Exploring an antibody interface with an acyl carrier protein

The target is an acyl carrier protein from Sphingomonadales: MQPEAAKALIADHLAVGLDAVRDDACFASDLGADSLDMIELAMRFEEELDIAIDDNETEACETVRDALDLLTSKIVERKAA

The starting antibody Fv, with heavy and light chains each numbered sequentially, is: VH: EVQLVESGGGLVQPGGSLRLSCAASGFTFSRYLMHWVRQAPGKGLEWVAYIYPGDGKTSYADSVKGRFTISADTSKNTAYLQMNSLRAEDTAVYYCARQDLRKGSNLNYWGQGTLVTVSS VL: DIQMTQSPSSLSASVGDRVTITCRASQSSLVPVAWYQQKPGKAPKLLIYSTSKLHSGVPSRFSGSRSGTDFTLTISSLQPEDFATYYCQQYYKRTYTFGQGTKVEIK

The predicted pose of the binder on its target:
């Protein structure tokens, strides 16, 4: 998944403008995500990318960049398997 | 074994109140979404509400907002639906259902339901 | 919120027939669909989740697919135990929506 596609999914799920989904944007303070939003986002990415994201990994994502880095590492792990 | 058992249904007059219970067993209650889904006699399924017991977040169908309240007691592994200002159109079998957050937005376990009849 | 329109409302088919049920989402939001089977007097049972994934224990004759906003449940070879009503379900923005149901009757 390209970073732009990941940001579009985040924007759609959180009902924010795509321009608000900057790499340095904080999910909670800048995008208004609560803990359930983050679990649901992880669930949507797991379904879209056929990857596994555990609760600890979800909780560690504070910014959009954190999420993009996590998704990239999960895609690399899936391909190497 | 996962089990969901609803209780508290019955006959109630319009404008009355009723509290439904969903006793859950066989899983860690706070790690799932718990739902109420209703079905009027001879009709289809209608989603009513959910709660995430992990943080207490809730959501309601527009048809019940302001009248129904979903809650959970994790120490009792039980979800509740407090129904106020009941109307004839609230007559239905009420199911509780569990959503496994690792299997997407789907309801993979259901109880047998409890009947609520709202009639003069 | 999302409206889910199922078609047909009912159908009658013979054992061995290929049966197709369609669910159309009313919104441009394209999220996964689940499919449920309900027999008279019983609670619904999950068949398909994430649009196309079979739930544990569900026979392989059941399958799910998507084309745009049209989601399809297919039974490749109808069996007598498949007499039931089928519902699609979608989730968007913390709201769950069911289709109105499709009743499948065995001739």
């Amino acid at each position: 998944m390209q970073p732009e596609a990941a940001k579009a999914l985040i924007a759609d799920h959180l009902a924010v403008g795509l321009d608000a989904v900057r790499d340095d944007a904080c999910f909670a303070s800048d995008l208004g995500a609560d803990s359930l939003d983050m679990i649901e986002l992880a669930m949507r990415f797991e379904e879209e990318l056929d990857i596994a994201i555990d609760d600890n990994e979800t909780e560690a994502c504070e910014t959009v960049r954190d999420a993009l880095d996590l998704l990239t590492s999960k895609i690399v792990e899936r391909k190497a398997a | 074994e996962v089990q969901l058992v609803e209780s508290g249904g019955g006959l109630v007059q319009p404008g009355g109140s009723l509290r439904l219970s969903c006793a859950a067993s066989g899983f860690t209650f706070s790690r799932y979404l718990m739902h109420w889904v209703r079905q009027a006699p001879g009709k289809g399924l209608e989603w009513v509400a959910y709660i995430y017991p992990g943080d207490g977040k809730t959501s309601y169908a527009d048809s019940v907002k302001g009248r129904f309240t979903i809650s959970a007691d994790t120490s009792k592994n039980t979800a509740y639906l407090q129904m106020n200002s009941l109307r004839a159109e609230d007559t239905a079998v009420y199911y509780c259902a569990r959503q496994d957050l690792r299997k997407g937005s789907n309801l993979n376990y259901w109880g047998q339901g409890t009947l609520v009849t709202v009639s003069s | 919120d999302i409206q889910m329109t199922q078609s047909p409302s009912s159908l009658s088919a013979s054992v061995g027939d290929r049966v197709t049920i369609t669910c159309r989402a009313s919104q441009s939001s394209l999220v996964p669909v689940a499919w449920y089977q309900q027999k008279p007097g019983k609670a619904p049972k999950l068949l398909i989740y994430s649009t196309s994934k079979l739930h544990s224990g569900v026979p392989s004759r059941f399958s799910g697919s998507r084309s745009g906003t049209d989601f399809t449940l297919t039974i490749s070879s109808l069996q007598p135990e498949d007499f039931a009503t089928y519902y699609c379900q979608q989730y968007y923005k913390r709201t769950y929506t069911f289709g109105q149901g499709t009743k499948v009757e065995i001739k």

All structures and binding effects here come from computation rather than measurement.

What happens with phenylalanine in place of light Val31 and arginine in place of light Ser50? The pair is predicted to be deleterious. Val31 has no steady target contact, while Ser50 hydrogen-bonds to target Glu47. This candidate has no reliable pose, and the two effects cannot be separated.

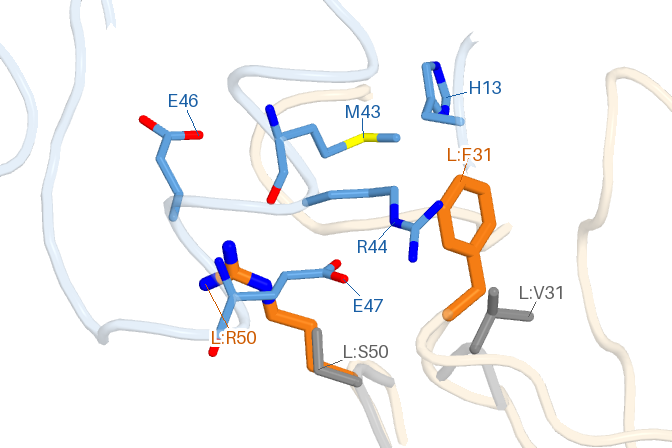
Light Val31 to phenylalanine and Ser50 to arginine, overlaid on the earlier pose near target Met43 and Glu47, with old side chains gray, new ones orange and target residues blue. Throughout, dashed lines are the polar contacts of just the one model drawn; the description keeps to bonds found in a majority of the models.

How does methionine fare in place of heavy Leu107? Computed binding goes down. Leu107 makes no lasting contact with the target, and the candidate's pose is uncertain, so contacts offer no explanation.

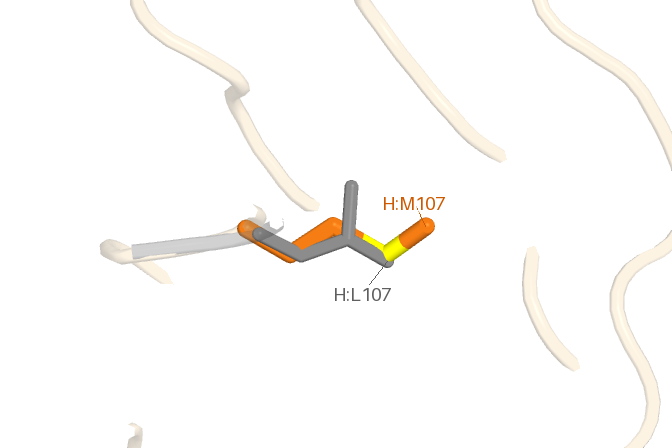
Heavy Leu107 to methionine, overlaid on the earlier pose, with no target residue close enough to draw.

What about arginine in place of light Lys93? The edit is predicted to be neutral. Arginine keeps lysine's hydrogen bond to the backbone of target Asp12, adds a salt bridge to that residue and rests against target Ala15. Light Arg94 loses its packing on target Leu36, perhaps offsetting the gains. The baseline stays.

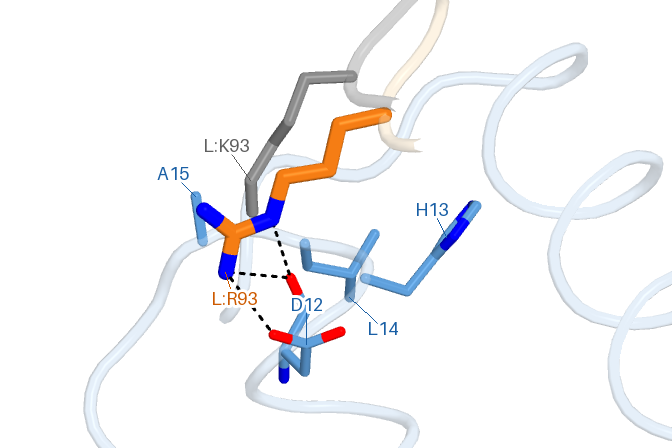
Light Lys93 to arginine, beside target Asp12 and Ala15.

What follows from isoleucine in place of both heavy Leu101 and heavy Gly104? Predicted affinity falls. In the baseline, Leu101 packs against target Ile39, and Gly104 grazes target Met43 and Glu47. Branching near the backbone may strain their loop, CDR-H3, but without a dependable pose neither edit can be singled out.

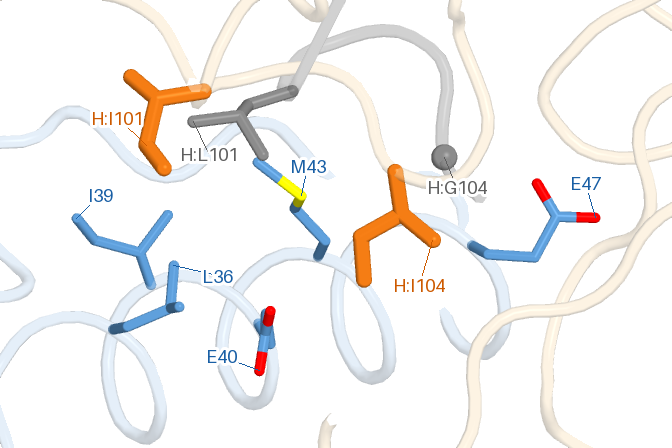
Heavy Leu101 and Gly104 to isoleucine, near target Ile39, Met43 and Glu47.

And proline in place of heavy Leu101, with arginine in place of light Lys93? This candidate is predicted to be beneficial. Proline touches target Leu36 as well as Ile39, and its ring may steady the loop against these hydrophobic residues. Heavy Arg102 gains contact with target Ile39 and Asp55, and Arg93 again engages target Asp12 and Ala15. However, light Arg94 loses target Leu36 and Glu40, and heavy Asp55 nears the like charge of target Asp34. Arginine alone made no difference, but proline is untested alone, so the credit goes to the pair. Both enter the baseline.

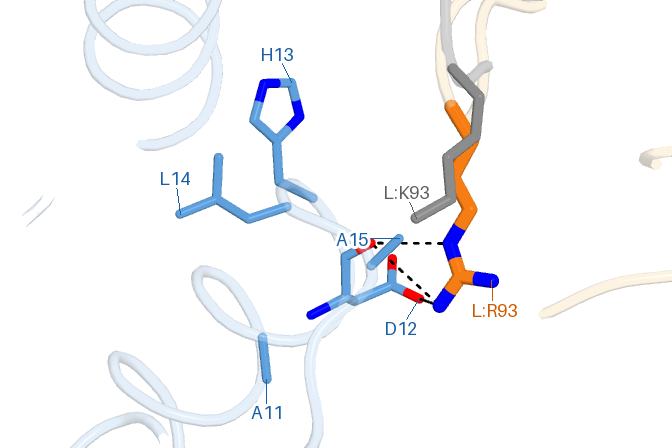
Light Lys93 to arginine, with target Asp12 and Ala15.

What does threonine do in place of heavy Ser105? Computed binding goes down sharply. Serine only brushes target Met43, and the threonine candidate has no trustworthy pose. The contacts do not explain why one methyl group costs so much in this baseline.

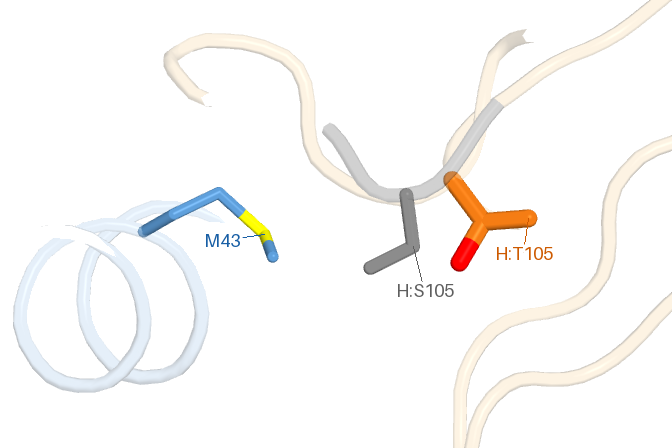
Heavy Ser105 to threonine, overlaid on the earlier pose by target Met43.

How about tyrosine in place of heavy Gly54? It is predicted to be very harmful. Glycine has no steady target contact, and tyrosine scarcely reaches target Ser35. The CDR-H2 turn may need glycine's backbone freedom.

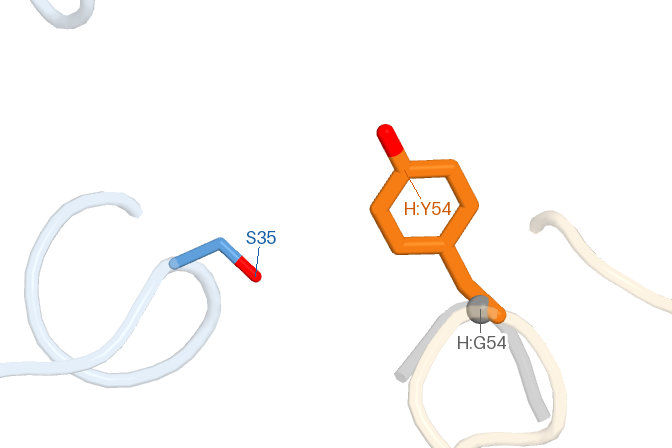
Heavy Gly54 to tyrosine, near target Ser35.

What does arginine in place of light Ser50 do by itself? Predicted affinity falls. Serine hydrogen-bonds to and packs against target Glu47, whereas arginine forms a salt bridge with target Glu46 instead. Even on an acidic surface, a long positive side chain seems a poor trade for a short, well-placed hydroxyl.

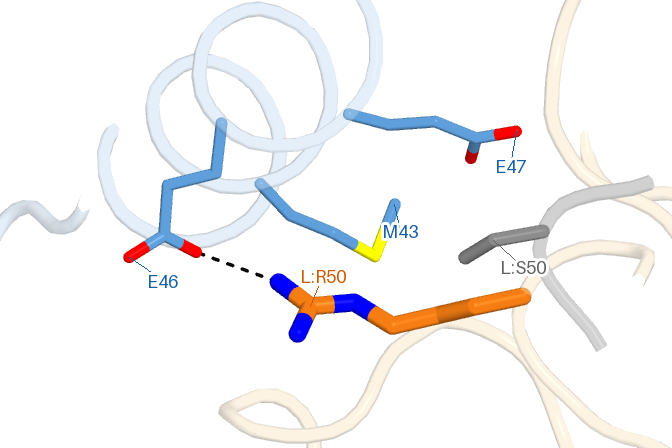
Light Ser50 to arginine, beside target Glu46 and Glu47.

How does arginine behave in place of heavy Gly104? It is predicted to be harmless, though no improvement. Where glycine barely meets the target, arginine lies along target Ile39 and Met43, forms salt bridges with target Glu46 and Asp55, and hydrogen-bonds to the backbone of target Ile53. But the pose shifts, and heavy Tyr52 loses target Leu36 and Ile39. Gains and losses appear to cancel, and the baseline keeps glycine.

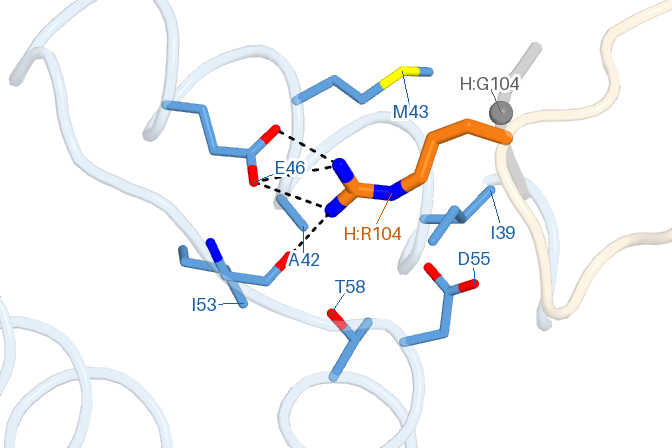
Heavy Gly104 to arginine near target Met43, Glu46 and Asp55, with the old binder overlaid on the new pose.

What comes of isoleucine in place of heavy Tyr52? The edit is predicted to be strongly deleterious. Tyrosine covers target Leu36 and Ile39, while the candidate yields no reliable pose. Hydrophobic character alone probably cannot replace the ring's broad face.

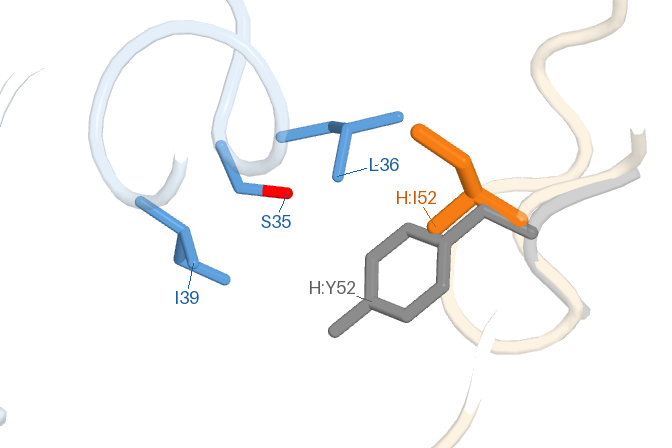
Heavy Tyr52 to isoleucine, overlaid on the earlier pose by target Leu36 and Ile39.

What if tyrosine in place of heavy Gly54 accompanies leucine in place of light Pro32? Predicted affinity falls steeply. Leucine adds target Met43 to proline's contact with target Glu47, and the backbone of light Leu30 gains a hydrogen bond to target Arg44. Tyrosine again just skims target Ser35 and, given its result alone, is the likely cause.

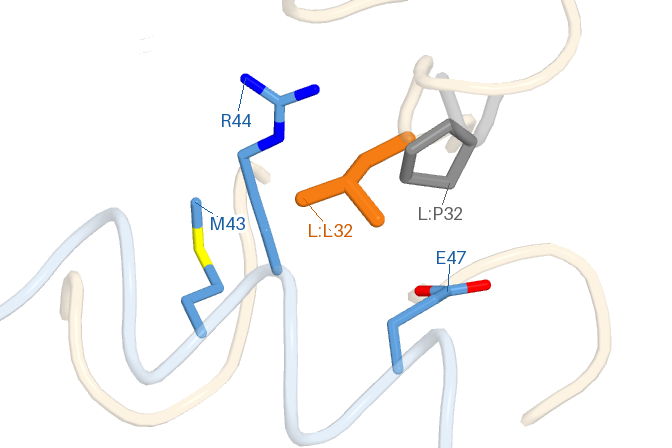
Light Pro32 to leucine, near target Met43, Arg44 and Glu47.

And leucine in place of light Pro32 on its own? Computed binding goes up. Packing moves from target Glu47 to target Met43, a more natural partner for a hydrophobic side chain. Light Lys53 gains a salt bridge with Glu47, and heavy Asp55 hydrogen-bonds to the backbone of target Leu36. Leu32, apparently masked by tyrosine before, joins the baseline.

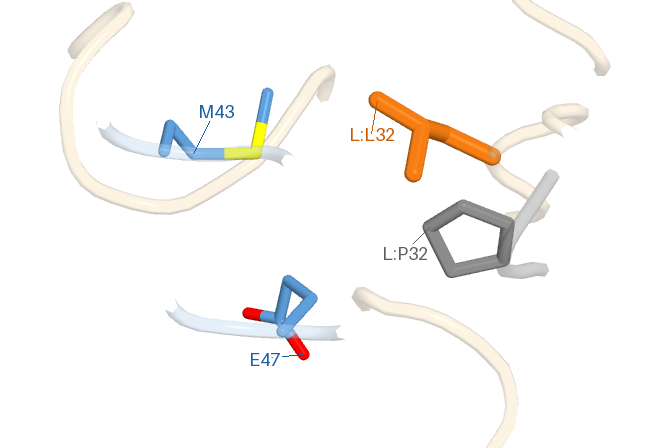
Light Pro32 to leucine, with target Met43 and Glu47.

What is the effect of valine in place of heavy Gly104? It is predicted to be very harmful. Glycine lightly touches target Met43, and valine leaves the pose unresolved. Since arginine was tolerated, size alone is an unlikely cause. Branching beside the backbone, which isoleucine shares, may be the problem.

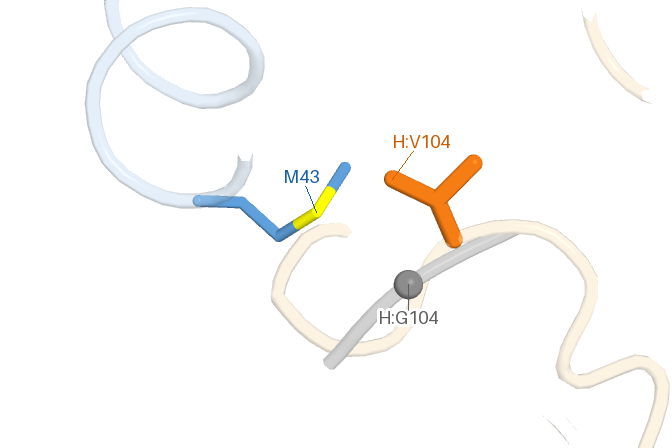
Heavy Gly104 to valine, overlaid on the earlier pose by target Met43.

How does glycine do in place of light Leu30? Computed binding goes down markedly. Leucine packs against target Leu9 and Arg44, and its backbone hydrogen-bonds to Arg44. The candidate has no dependable pose, but glycine removes the packing side chain and may loosen the loop holding that bond.

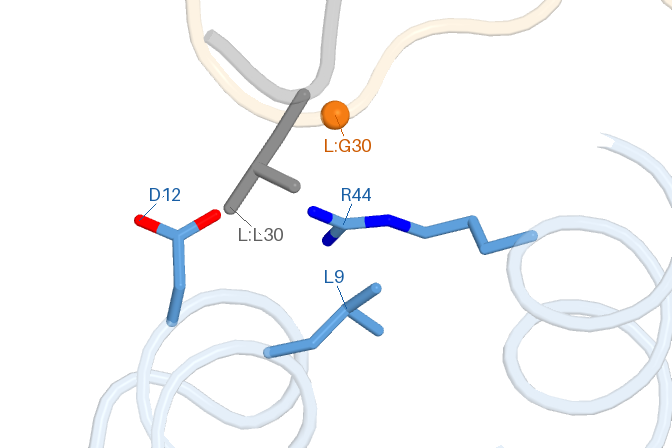
Light Leu30 to glycine, near target Leu9 and Arg44.

What about tyrosine in place of heavy Gly54 with valine in place of heavy Lys57? The combination is predicted to be deleterious. Lysine packs against target Asp34 and Leu36 and forms a salt bridge with Asp34, whereas the short, uncharged valine hardly reaches either. Tyrosine still only grazes target Ser35, and heavy Arg31 loses its salt bridge to target Asp55. Valine's own share of the result is unknown.

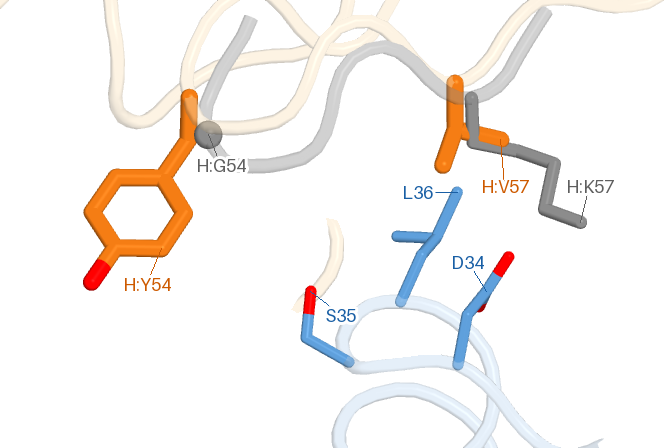
Heavy Lys57 to valine and Gly54 to tyrosine, near target Asp34, Ser35 and Leu36.

What does threonine in place of heavy Ser105 do in the present baseline? It is predicted to be helpful. Serine now has no steady target contact, and threonine just reaches target Met43, too little to explain the gain. The baseline differs from the earlier attempt only by light Leu32, which also touches Met43, so the effect seems to depend on that neighbor. Thr105 is carried forward.

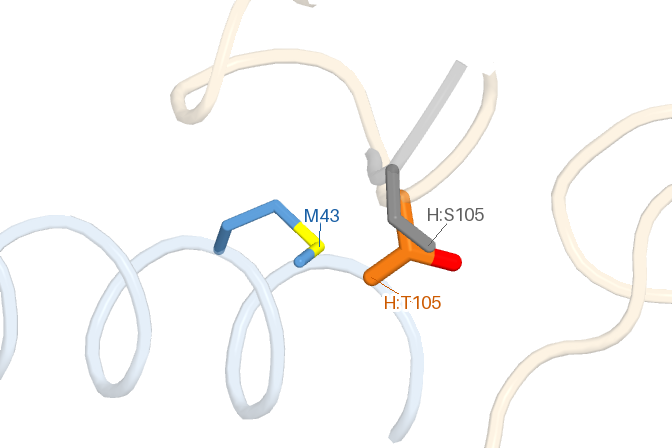
Heavy Ser105 to threonine, beside target Met43.

What happens with lysine in place of heavy Tyr50 and serine in place of heavy Tyr52? Predicted affinity falls a long way. Both rings pack against target Leu36, and Tyr52 also covers target Ile39. No reliable pose emerges, plausibly because charged and small polar side chains suit this hydrophobic patch poorly. The baseline stands.

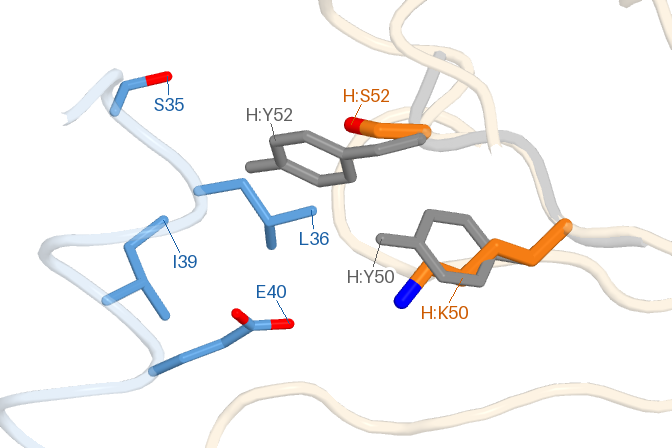
Heavy Tyr50 to lysine and Tyr52 to serine, overlaid on the earlier pose by target Leu36 and Ile39.

The best design carries heavy Pro101 and Thr105 with light Leu32 and Arg93. It has a confidently modelled interface and is predicted to bind far better than the start: VH: EVQLVESGGGLVQPGGSLRLSCAASGFTFSRYLMHWVRQAPGKGLEWVAYIYPGDGKTSYADSVKGRFTISADTSKNTAYLQMNSLRAEDTAVYYCARQDPRKGTNLNYWGQGTLVTVSS VL: DIQMTQSPSSLSASVGDRVTITCRASQSSLVLVAWYQQKPGKAPKLLIYSTSKLHSGVPSRFSGSRSGTDFTLTISSLQPEDFATYYCQQYYRRTYTFGQGTKVEIK

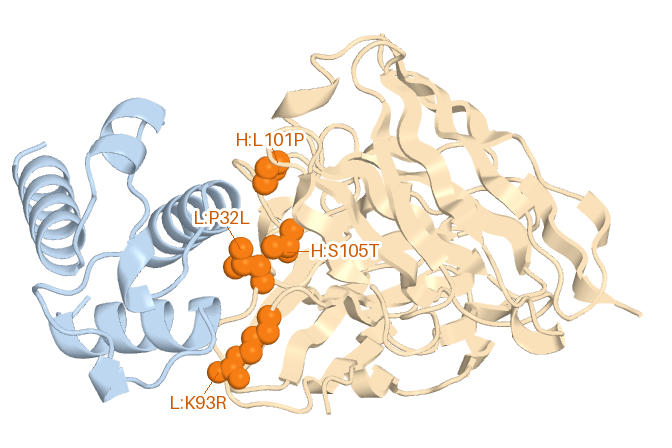
The final complex, with the target pale blue, the binder pale orange and changed side chains as orange spheres.

For this target, the predictions favor hydrophobic cover over its helical residues Leu36, Ile39 and Met43. Heavy Tyr50, Tyr52 and Pro101 supply rings against the first two, and light Leu32 meets the third, with heavy Thr105 favored in its company.

Around this patch, they favor well-placed partners for the target's acidic residues. Heavy Lys57 and Arg102 pair with target Asp34 and Asp55, while light Arg93, Arg94 and Lys53 pair with target Asp12, Asp37 and Glu47. The hydroxyls of light Tyr92, Tyr91 and Ser50 suit target Asp12, Glu40 and Glu47, and light Leu30 holds target Arg44 through its backbone.

The predictions argue against losing the heavy tyrosines, stripping light Leu30 of its side chain, or placing tyrosine at heavy 54, valine at heavy 104, methionine at heavy 107 or arginine at light 50. Extra salt bridges alone bring no computed gain here when existing contacts are lost in exchange.